The target is a bacterial HMA domain-containing protein.

Target sequence: MKTLDLKIEGMSCGHCVMAVKKELSKLTGVTVESVEVGKARVQIDDAAVSPERLKKAIEEAGYRVVAYS

Starting antibody Fv, numbered sequentially along each chain: VH: QVQLVQSGAEVKKPGSSVKVSCKASGGTIYNFYVSWVRQAPGQGLEWMGGIMPKKGRTNYAQKFQGRVTITADESTSTAYMELSSLRSEDTAVYYCAREGNYSGDEDLSEDDFEDIWGQGTTVTVSS VL: QSALTQPASVSASPGQSITISCTGTSSDVDVLDYVSWYQQHPGKAPKLLIFDVSKRPSGVSHRFSGSKSGNTASLTISGLQAEDEADYYCASMTLDLDEVFGTGTKVTVL

This is the structural model for those sequences.
Amino acid sequence: MKTLDLKIEGMSCGHCVMAVKKELSKLTGVTVESVEVGKARVQIDDAAVSPERLKKAIEEAGYRVVAYS
Amino acid sequence: QVQLVQSGAEVKKPGSSVKVSCKASGGTIYNFYVSWVRQAPGQGLEWMGGIMPKKGRTNYAQKFQGRVTITADESTSTAYMELSSLRSEDTAVYYCAREGNYSGDEDLSEDDFEDIWGQGTTVTVSS
Amino acid sequence: QSALTQPASVSASPGQSITISCTGTSSDVDVLDYVSWYQQHPGKAPKLLIFDVSKRPSGVSHRFSGSKSGNTASLTISGLQAEDEADYYCASMTLDLDEVFGTGTKVTVL
Repeated sequence: MKTLDLKIEGMSCGHCVMAVKKELSKLTGVTVESVEVGKARVQIDDAAVSPERLKKAIEEAGYRVVAYS
Repeated sequence: QVQLVQSGAEVKKPGSSVKVSCKASGGTIYNFYVSWVRQAPGQGLEWMGGIMPKKGRTNYAQKFQGRVTITADESTSTAYMELSSLRSEDTAVYYCAREGNYSGDEDLSEDDFEDIWGQGTTVTVSS
Repeated sequence: QSALTQPASVSASPGQSITISCTGTSSDVDVLDYVSWYQQHPGKAPKLLIFDVSKRPSGVSHRFSGSKSGNTASLTISGLQAEDEADYYCASMTLDLDEVFGTGTKVTVL
């Protein structure tokens, strides 16, 4: 499992935080550690999920990933 | 200065419907989450649902599912809440509230966030 | 949908500090992930004091602070003033994006 920190644009409210958490929680191989306005921390199984899949899930919630670390 | 101005008080009979409007003046609701919250006399706050017009997302509290409809009109910057099959226990003050919205990729600060509430609309349901 | 539990009332003298608790049930997982606090004076709309557990909007006095530990969120009002006499509500959000308000606390300044 690898820890990944995401910086996310367009998040501004509690409903935004929970919408991102909901979409990330749907992904197999992803454990959501925290979601806050503007950022998320996840643990991923590198064999099961790619950073591109994370980016797509957040785009489904209506936001944009601008950095990984 | 952004204000939310709600429609006036209403007196309704049981079984009817009410539609409350919430118009933003000096600003917009398009890219903001707008919640509807009610408060019966002497009681606490009760969330009914909300809408994010830009994302097309609408949420309803389970208690009101099937009786409440929340919509928005982008051209007039107005949100609406309609409650059907009214009962005496629906007598309350109904508020709309626009949640704060931060732009950009900076961390939130106390200076960047402010909610805005309408003045409330009293709905009285009596036979 | 569960309400968040708050004490019904809290009172203190001017200049003192008070803390209002807001407790979710453990069966409602993630109820306290995003916590807000609202102040409501009689006859007026609520006003946001704290969002995202501990953050203060501009224009809100630094006398108001928020925190969370376990399944309990707390609002602290330091340097209590007469104008702080009001009702206070916590709120949180479920993963189904339902918002839940606390039962409310009446603060009386003695």

All structures and binding outcomes here are computed predictions, not measurements.

## Heavy-chain G100→E with light-chain Y34→S and L95→Y

Heavy-chain G100 in CDR-H3 grazes target S12 and C13. Light-chain Y34 in CDR-L1 lies against target C13, G14 and V17, and light-chain L95 in CDR-L3 against target M18 and K21. Do G100→E, Y34→S and L95→Y together make the binder stick better?

No, predicted binding worsens, and the starting design remains the running best. The candidate cannot be placed reliably on the target. Losing the ring at light-chain 34 may remove useful packing, but no single swap can be blamed.

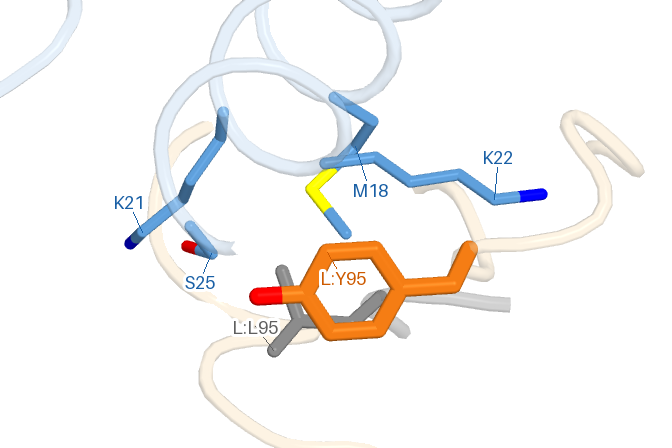
Light-chain L95→Y, old side chain in gray and new in orange, with target M18, K21, K22 and S25 in blue. The close-ups each come from a single predicted structure, whose polar contacts are dashed; some don't hold up in repeat predictions, and the text doesn't count them.

## Light-chain D30→L

Light-chain D30 in CDR-L1 has no consistent contact with the target. If only candidates that improve binding are worth keeping, does D30→L qualify?

It doesn't; predicted binding is flat. Leucine finds no lasting partner either, which probably explains why trading a charge for a hydrophobic group matters so little.

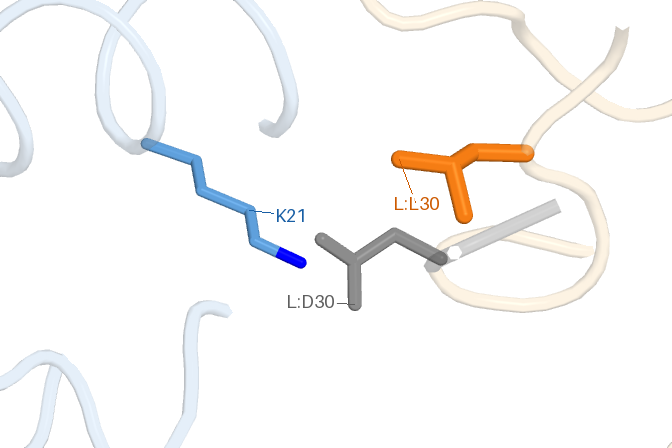
Light-chain D30→L with target K21.

## Heavy-chain G100→L with light-chain T94→L

Heavy-chain G100 brushes target S12 and C13, while light-chain T94 in CDR-L3 just reaches target M18. If the binder carried G100→L and T94→L, would binding get stronger?

Yes, it is predicted to, and this candidate becomes the running best. Both leucines still only skim the target, but hydrogen bonds appear elsewhere: heavy-chain R57 to target Y63, heavy-chain E99 to the target G14 backbone, and heavy-chain Y102 to target S12, backbone to backbone. The swaps may settle the loops into a better shape, though their shares cannot be separated.

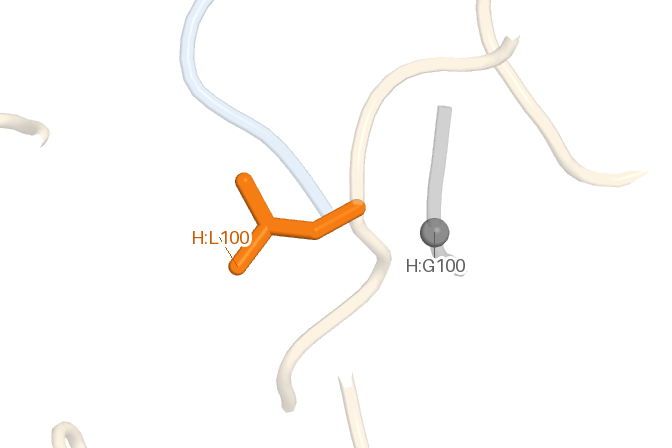
Heavy-chain G100→L, with no target residue near enough to draw.

## Light-chain M93→D

Light-chain M93 in CDR-L3 nestles against target G14, H15 and M18. Does M93→D give the binder a better grip?

No, modelled binding is worse, so methionine stays. Aspartate hardly reaches those residues. Light-chain E99 gains contact with target H15, but light-chain Y34 loses target M18, and heavy-chain E99 loses its bond to target G14. A short, charged side chain seems a poor substitute for nonpolar packing here.

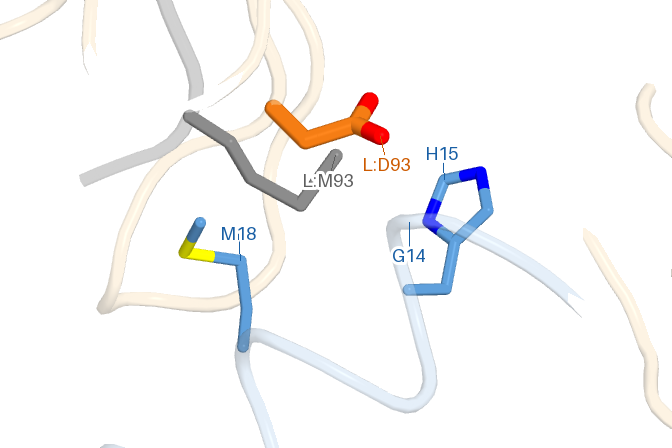
Light-chain M93→D with target G14, H15 and M18.

## Light-chain L95→I

Light-chain L95 rests on target M18 and K21. With room only for improvements, does L95→I make the cut?

It doesn't; computed binding is about the same, and leucine stays. Isoleucine keeps those partners and also reaches target K22. Being equal in size and similarly hydrophobic, the two side chains probably cover this surface about equally well.

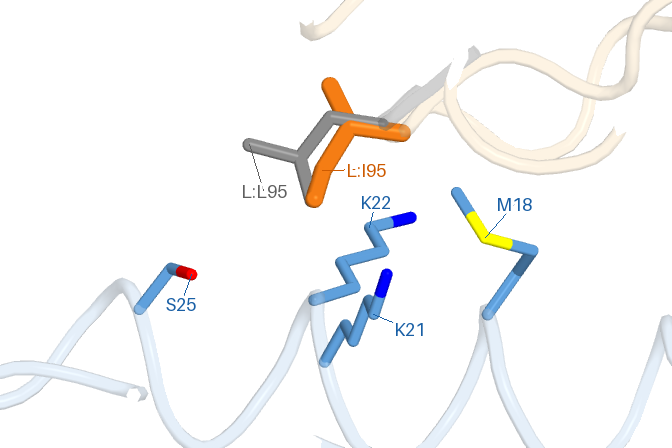
Light-chain L95→I with target M18, K21, K22 and S25.

## Heavy-chain Y33→T

Heavy-chain Y33 in CDR-H1 leans on target H15. Would the binder hold more tightly with Y33→T?

No, binding is expected to weaken instead, and the swap is dropped. Threonine still meets target H15, and E99 of each antibody chain gains a hydrogen bond to that residue. However, heavy-chain R57 loses its bonds to target A61 and Y63, and heavy-chain N101 loses its packing against target S12. The large ring may help hold the binder at an angle that allows those contacts.

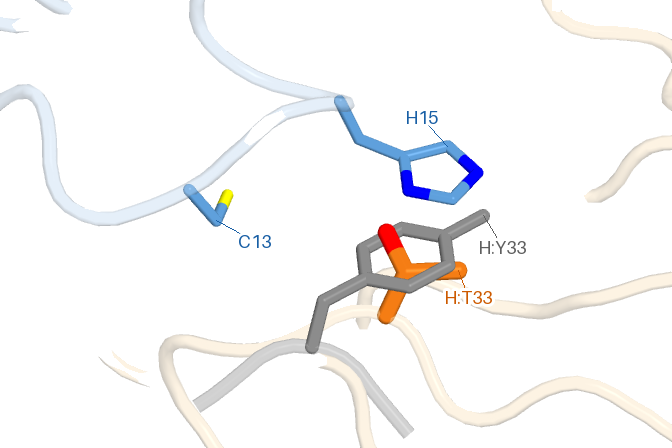
Heavy-chain Y33→T with target C13 and H15.

## Heavy-chain E99→V

Heavy-chain E99 in CDR-H3 touches target C13 and hydrogen-bonds to target H15 and the G14 backbone. Does E99→V help the binder stick?

No, predicted binding is far worse, so glutamate stays. No dependable bound arrangement emerges. Valine's side chain cannot accept hydrogen bonds, so the swap likely removes a polar anchor at the start of the target helix.

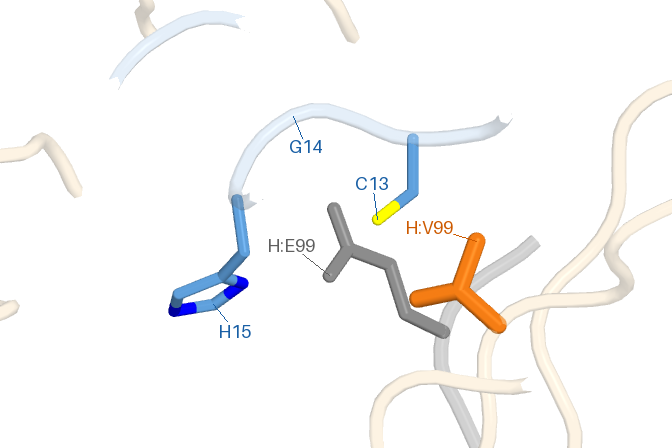
Heavy-chain E99→V, laid onto the earlier design's pose, with target C13, G14 and H15.

## Heavy-chain Y102→Q

Heavy-chain Y102 in CDR-H3 sits against target C13 and V37, and its backbone hydrogen-bonds to that of target S12. If the budget covers only better binders, does Y102→Q qualify?

It qualifies; predicted binding goes up, giving a new running best. Glutamine keeps the same contacts, so they do not explain the gain. The aromatic ring appears dispensable, as one would expect for a bond made through the backbone.

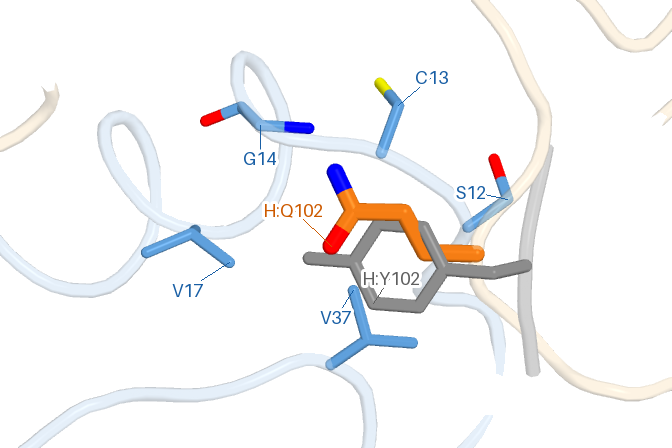
Heavy-chain Y102→Q with target S12, C13, G14, V17 and V37.

## Light-chain L97→D

Light-chain L97 in CDR-L3 lies across target M18, A19 and K22. If the binder carried L97→D, would binding strengthen?

Yes, modelled binding strengthens, and the swap joins the running best. Aspartate trades that packing for a salt bridge with target K22. Elsewhere, heavy-chain M52 meets target C16, while heavy-chain E99 loses contacts with target C13 and G14, and light-chain Y34 with target M18. Pairing with the lysine's positive charge probably outweighs these losses.

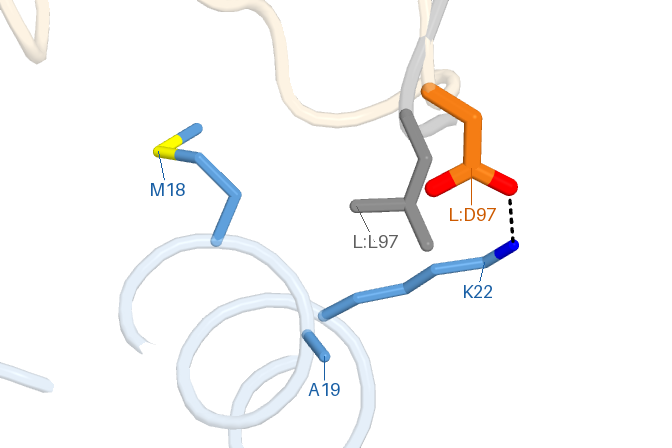
Light-chain L97→D with target M18, A19 and K22.

## Light-chain M93→I

Light-chain M93 still presses on target G14, H15 and M18. Does M93→I make the binder stick better?

No, predicted binding stays roughly where it was, and the running best is unchanged. Isoleucine covers the same residues, light-chain Y34 regains target M18, and the hydrogen bond to target H15 passes from heavy-chain E99 to light-chain E99. Either medium-sized hydrophobic side chain seems to suit this spot.

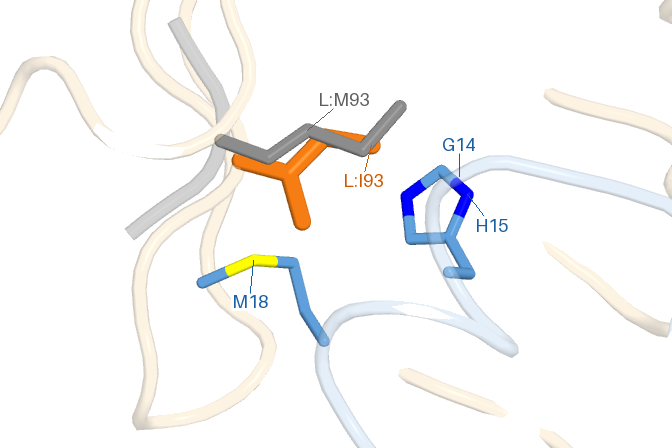
Light-chain M93→I with target G14, H15 and M18.

## Heavy-chain G104→P and D111→E with light-chain M93→I

Heavy-chain G104 and D111 in CDR-H3 have no lasting target contacts, while light-chain M93 meets target G14, H15 and M18. When only gains count, do G104→P, D111→E and M93→I together earn a place?

They do; computed binding rises, and all three enter the running best. Proline grazes target V37, glutamate finds no steady partner, and isoleucine keeps methionine's contacts. Heavy-chain W47 and K55 gain packing against target H15 and G10 respectively, although heavy-chain D105 nears the like-charged target E9 and heavy-chain E99 loses its bond to target H15. Since M93→I alone is neutral, the gain likely involves the heavy-chain swaps, perhaps through proline stiffening the loop.

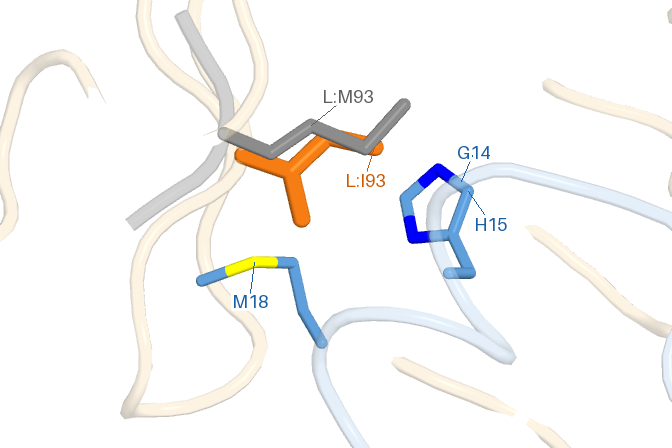
Light-chain M93→I with target G14, H15 and M18.

## Light-chain E99→R

Light-chain E99 in CDR-L3 hydrogen-bonds to target H15. Would binding get stronger with E99→R?

No, it is predicted to weaken sharply, and glutamate stays. Arginine still bonds to target H15, but despite some new contacts elsewhere, light-chain D33 loses its salt bridge with target K21 and its contact with target M18, and light-chain Y34 comes off target G14. The longer, oppositely charged side chain may shift how CDR-L1 sits on the helix.

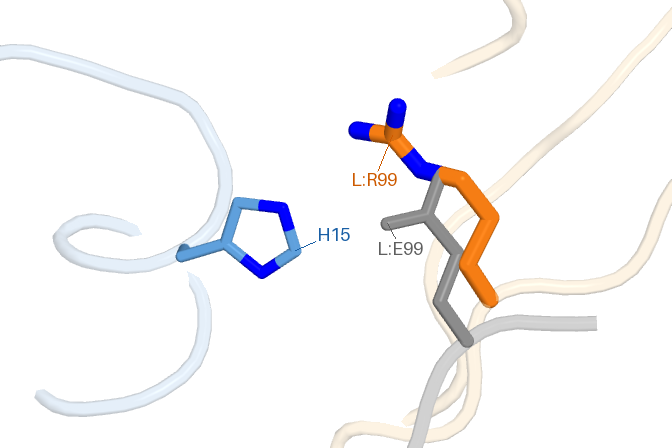
Light-chain E99→R with target H15.

## Heavy-chain N101→D and S103→T with light-chain D52→Y

In CDR-H3, heavy-chain N101 skims target S12, and heavy-chain S103 skims target M11, S12 and V37. Light-chain D52 in CDR-L2 just reaches target E36. Do N101→D, S103→T and D52→Y qualify as an improvement?

They don't; predicted binding goes down, and none is kept. The heavy-chain replacements remain in faint contact, while tyrosine rests on target E36 and hydrogen-bonds to the target V35 backbone. These contacts do not explain the decline, and no swap can be singled out.

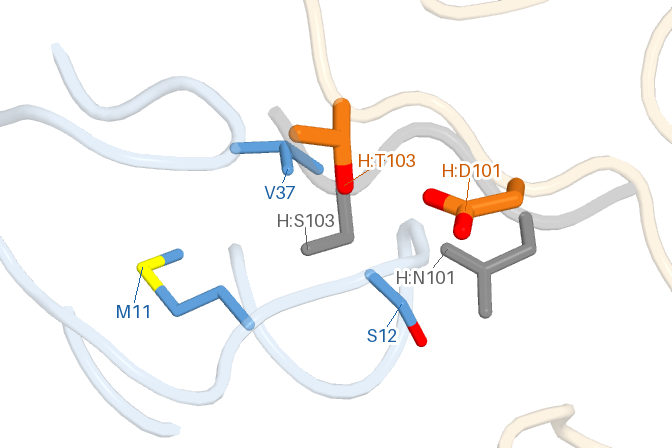
Heavy-chain S103→T and N101→D with target M11, S12 and V37.

## Light-chain I93→W

Light-chain I93 fits against target G14, H15 and M18. If the binder carried I93→W, would it hold more strongly?

No, modelled binding becomes much weaker, so isoleucine stays. Tryptophan meets target H15 and M18 but not G14, and light-chain E99 loses its bond to target H15. The double ring is probably too bulky to sit so close to the helix.

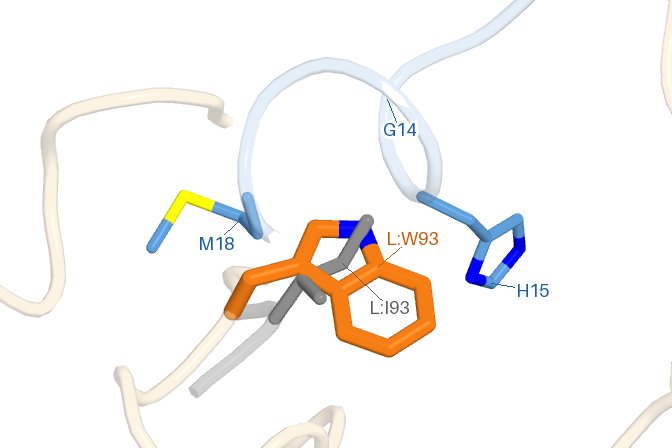
Light-chain I93→W with target G14, H15 and M18.

## Heavy-chain K55→E

Heavy-chain K55 in CDR-H2 lies along target G10 and Y63 and hydrogen-bonds to the target G62 backbone. Does K55→E improve the binder's grip?

No, predicted binding hardly moves, and lysine stays. Glutamate gives up target G10 and G62 but keeps touching target Y63 and hydrogen-bonds to it. One polar contact apparently replaces another, suggesting little preference for either charge.

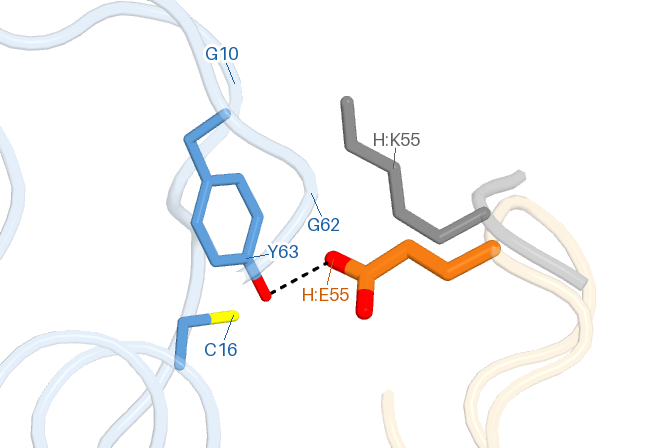
Heavy-chain K55→E with target G10, C16, G62 and Y63.

## Light-chain L95→W

Light-chain L95 covers target M18, K21 and K22. If a swap must improve binding to be kept, does L95→W pass?

It doesn't; computed binding falls, and leucine remains. Tryptophan keeps target M18 and K22 and reaches target S25, but loses target K21. A compact aliphatic side chain seems to fit this helix face better than a large ring.

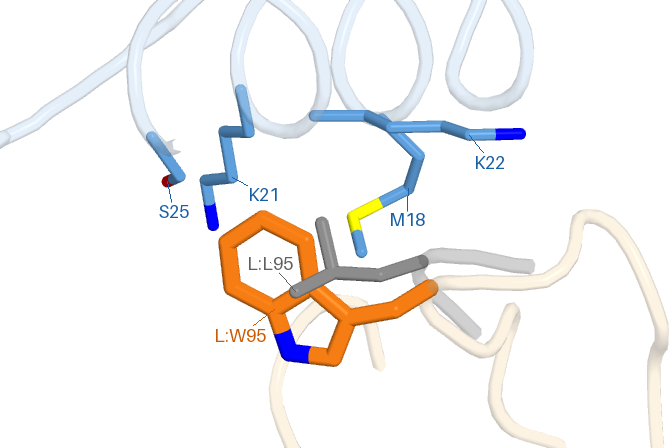
Light-chain L95→W with target M18, K21, K22 and S25.

## What does this target want from a binder?

The best design overall carries heavy-chain G100→L, Y102→Q, G104→P and D111→E, with light-chain M93→I, T94→L and L97→D. It is predicted to bind far better than the start, and its interface is modelled with confidence.

Final sequence: VH: QVQLVQSGAEVKKPGSSVKVSCKASGGTIYNFYVSWVRQAPGQGLEWMGGIMPKKGRTNYAQKFQGRVTITADESTSTAYMELSSLRSEDTAVYYCARELNQSPDEDLSEEDFEDIWGQGTTVTVSS VL: QSALTQPASVSASPGQSITISCTGTSSDVDVLDYVSWYQQHPGKAPKLLIFDVSKRPSGVSHRFSGSKSGNTASLTISGLQAEDEADYYCASILLDDDEVFGTGTKVTVL

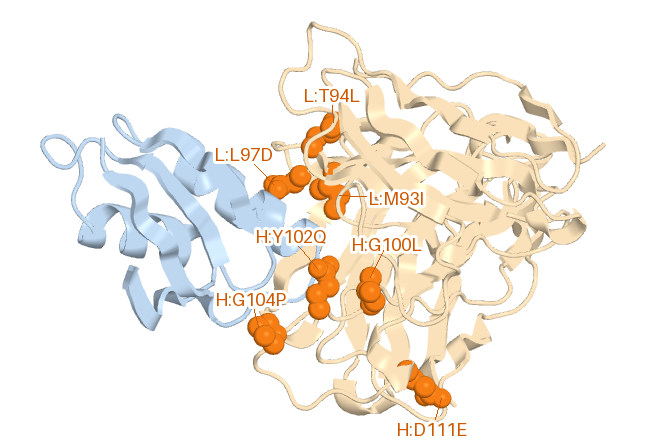
The whole final complex, target in pale blue and binder in pale orange, with side chains that differ from the start as orange spheres.

The predictions favor medium-sized hydrophobic side chains on the target helix around G14, H15 and M18: methionine or isoleucine at light-chain 93, and leucine or isoleucine at light-chain 95, with light-chain Y34 packed alongside. Opposite charges border this patch, with light-chain D33, D97 and K55 pairing with target K21, K22 and E36 respectively.

Around target H15, they favor the ring of heavy-chain Y33 and glutamate at position 99 of both chains. The target's loops are held by hydrogen bonds to their backbone, including heavy-chain Q102 to target S12 and heavy-chain R57 to target A61. Glutamine is preferred to tyrosine at heavy-chain 102, while heavy-chain 55 accepts lysine or glutamate.

The predictions argue against tryptophan at light-chain 93 or 95, aspartate at light-chain 93, threonine at heavy-chain 33, valine at heavy-chain 99 and arginine at light-chain 99.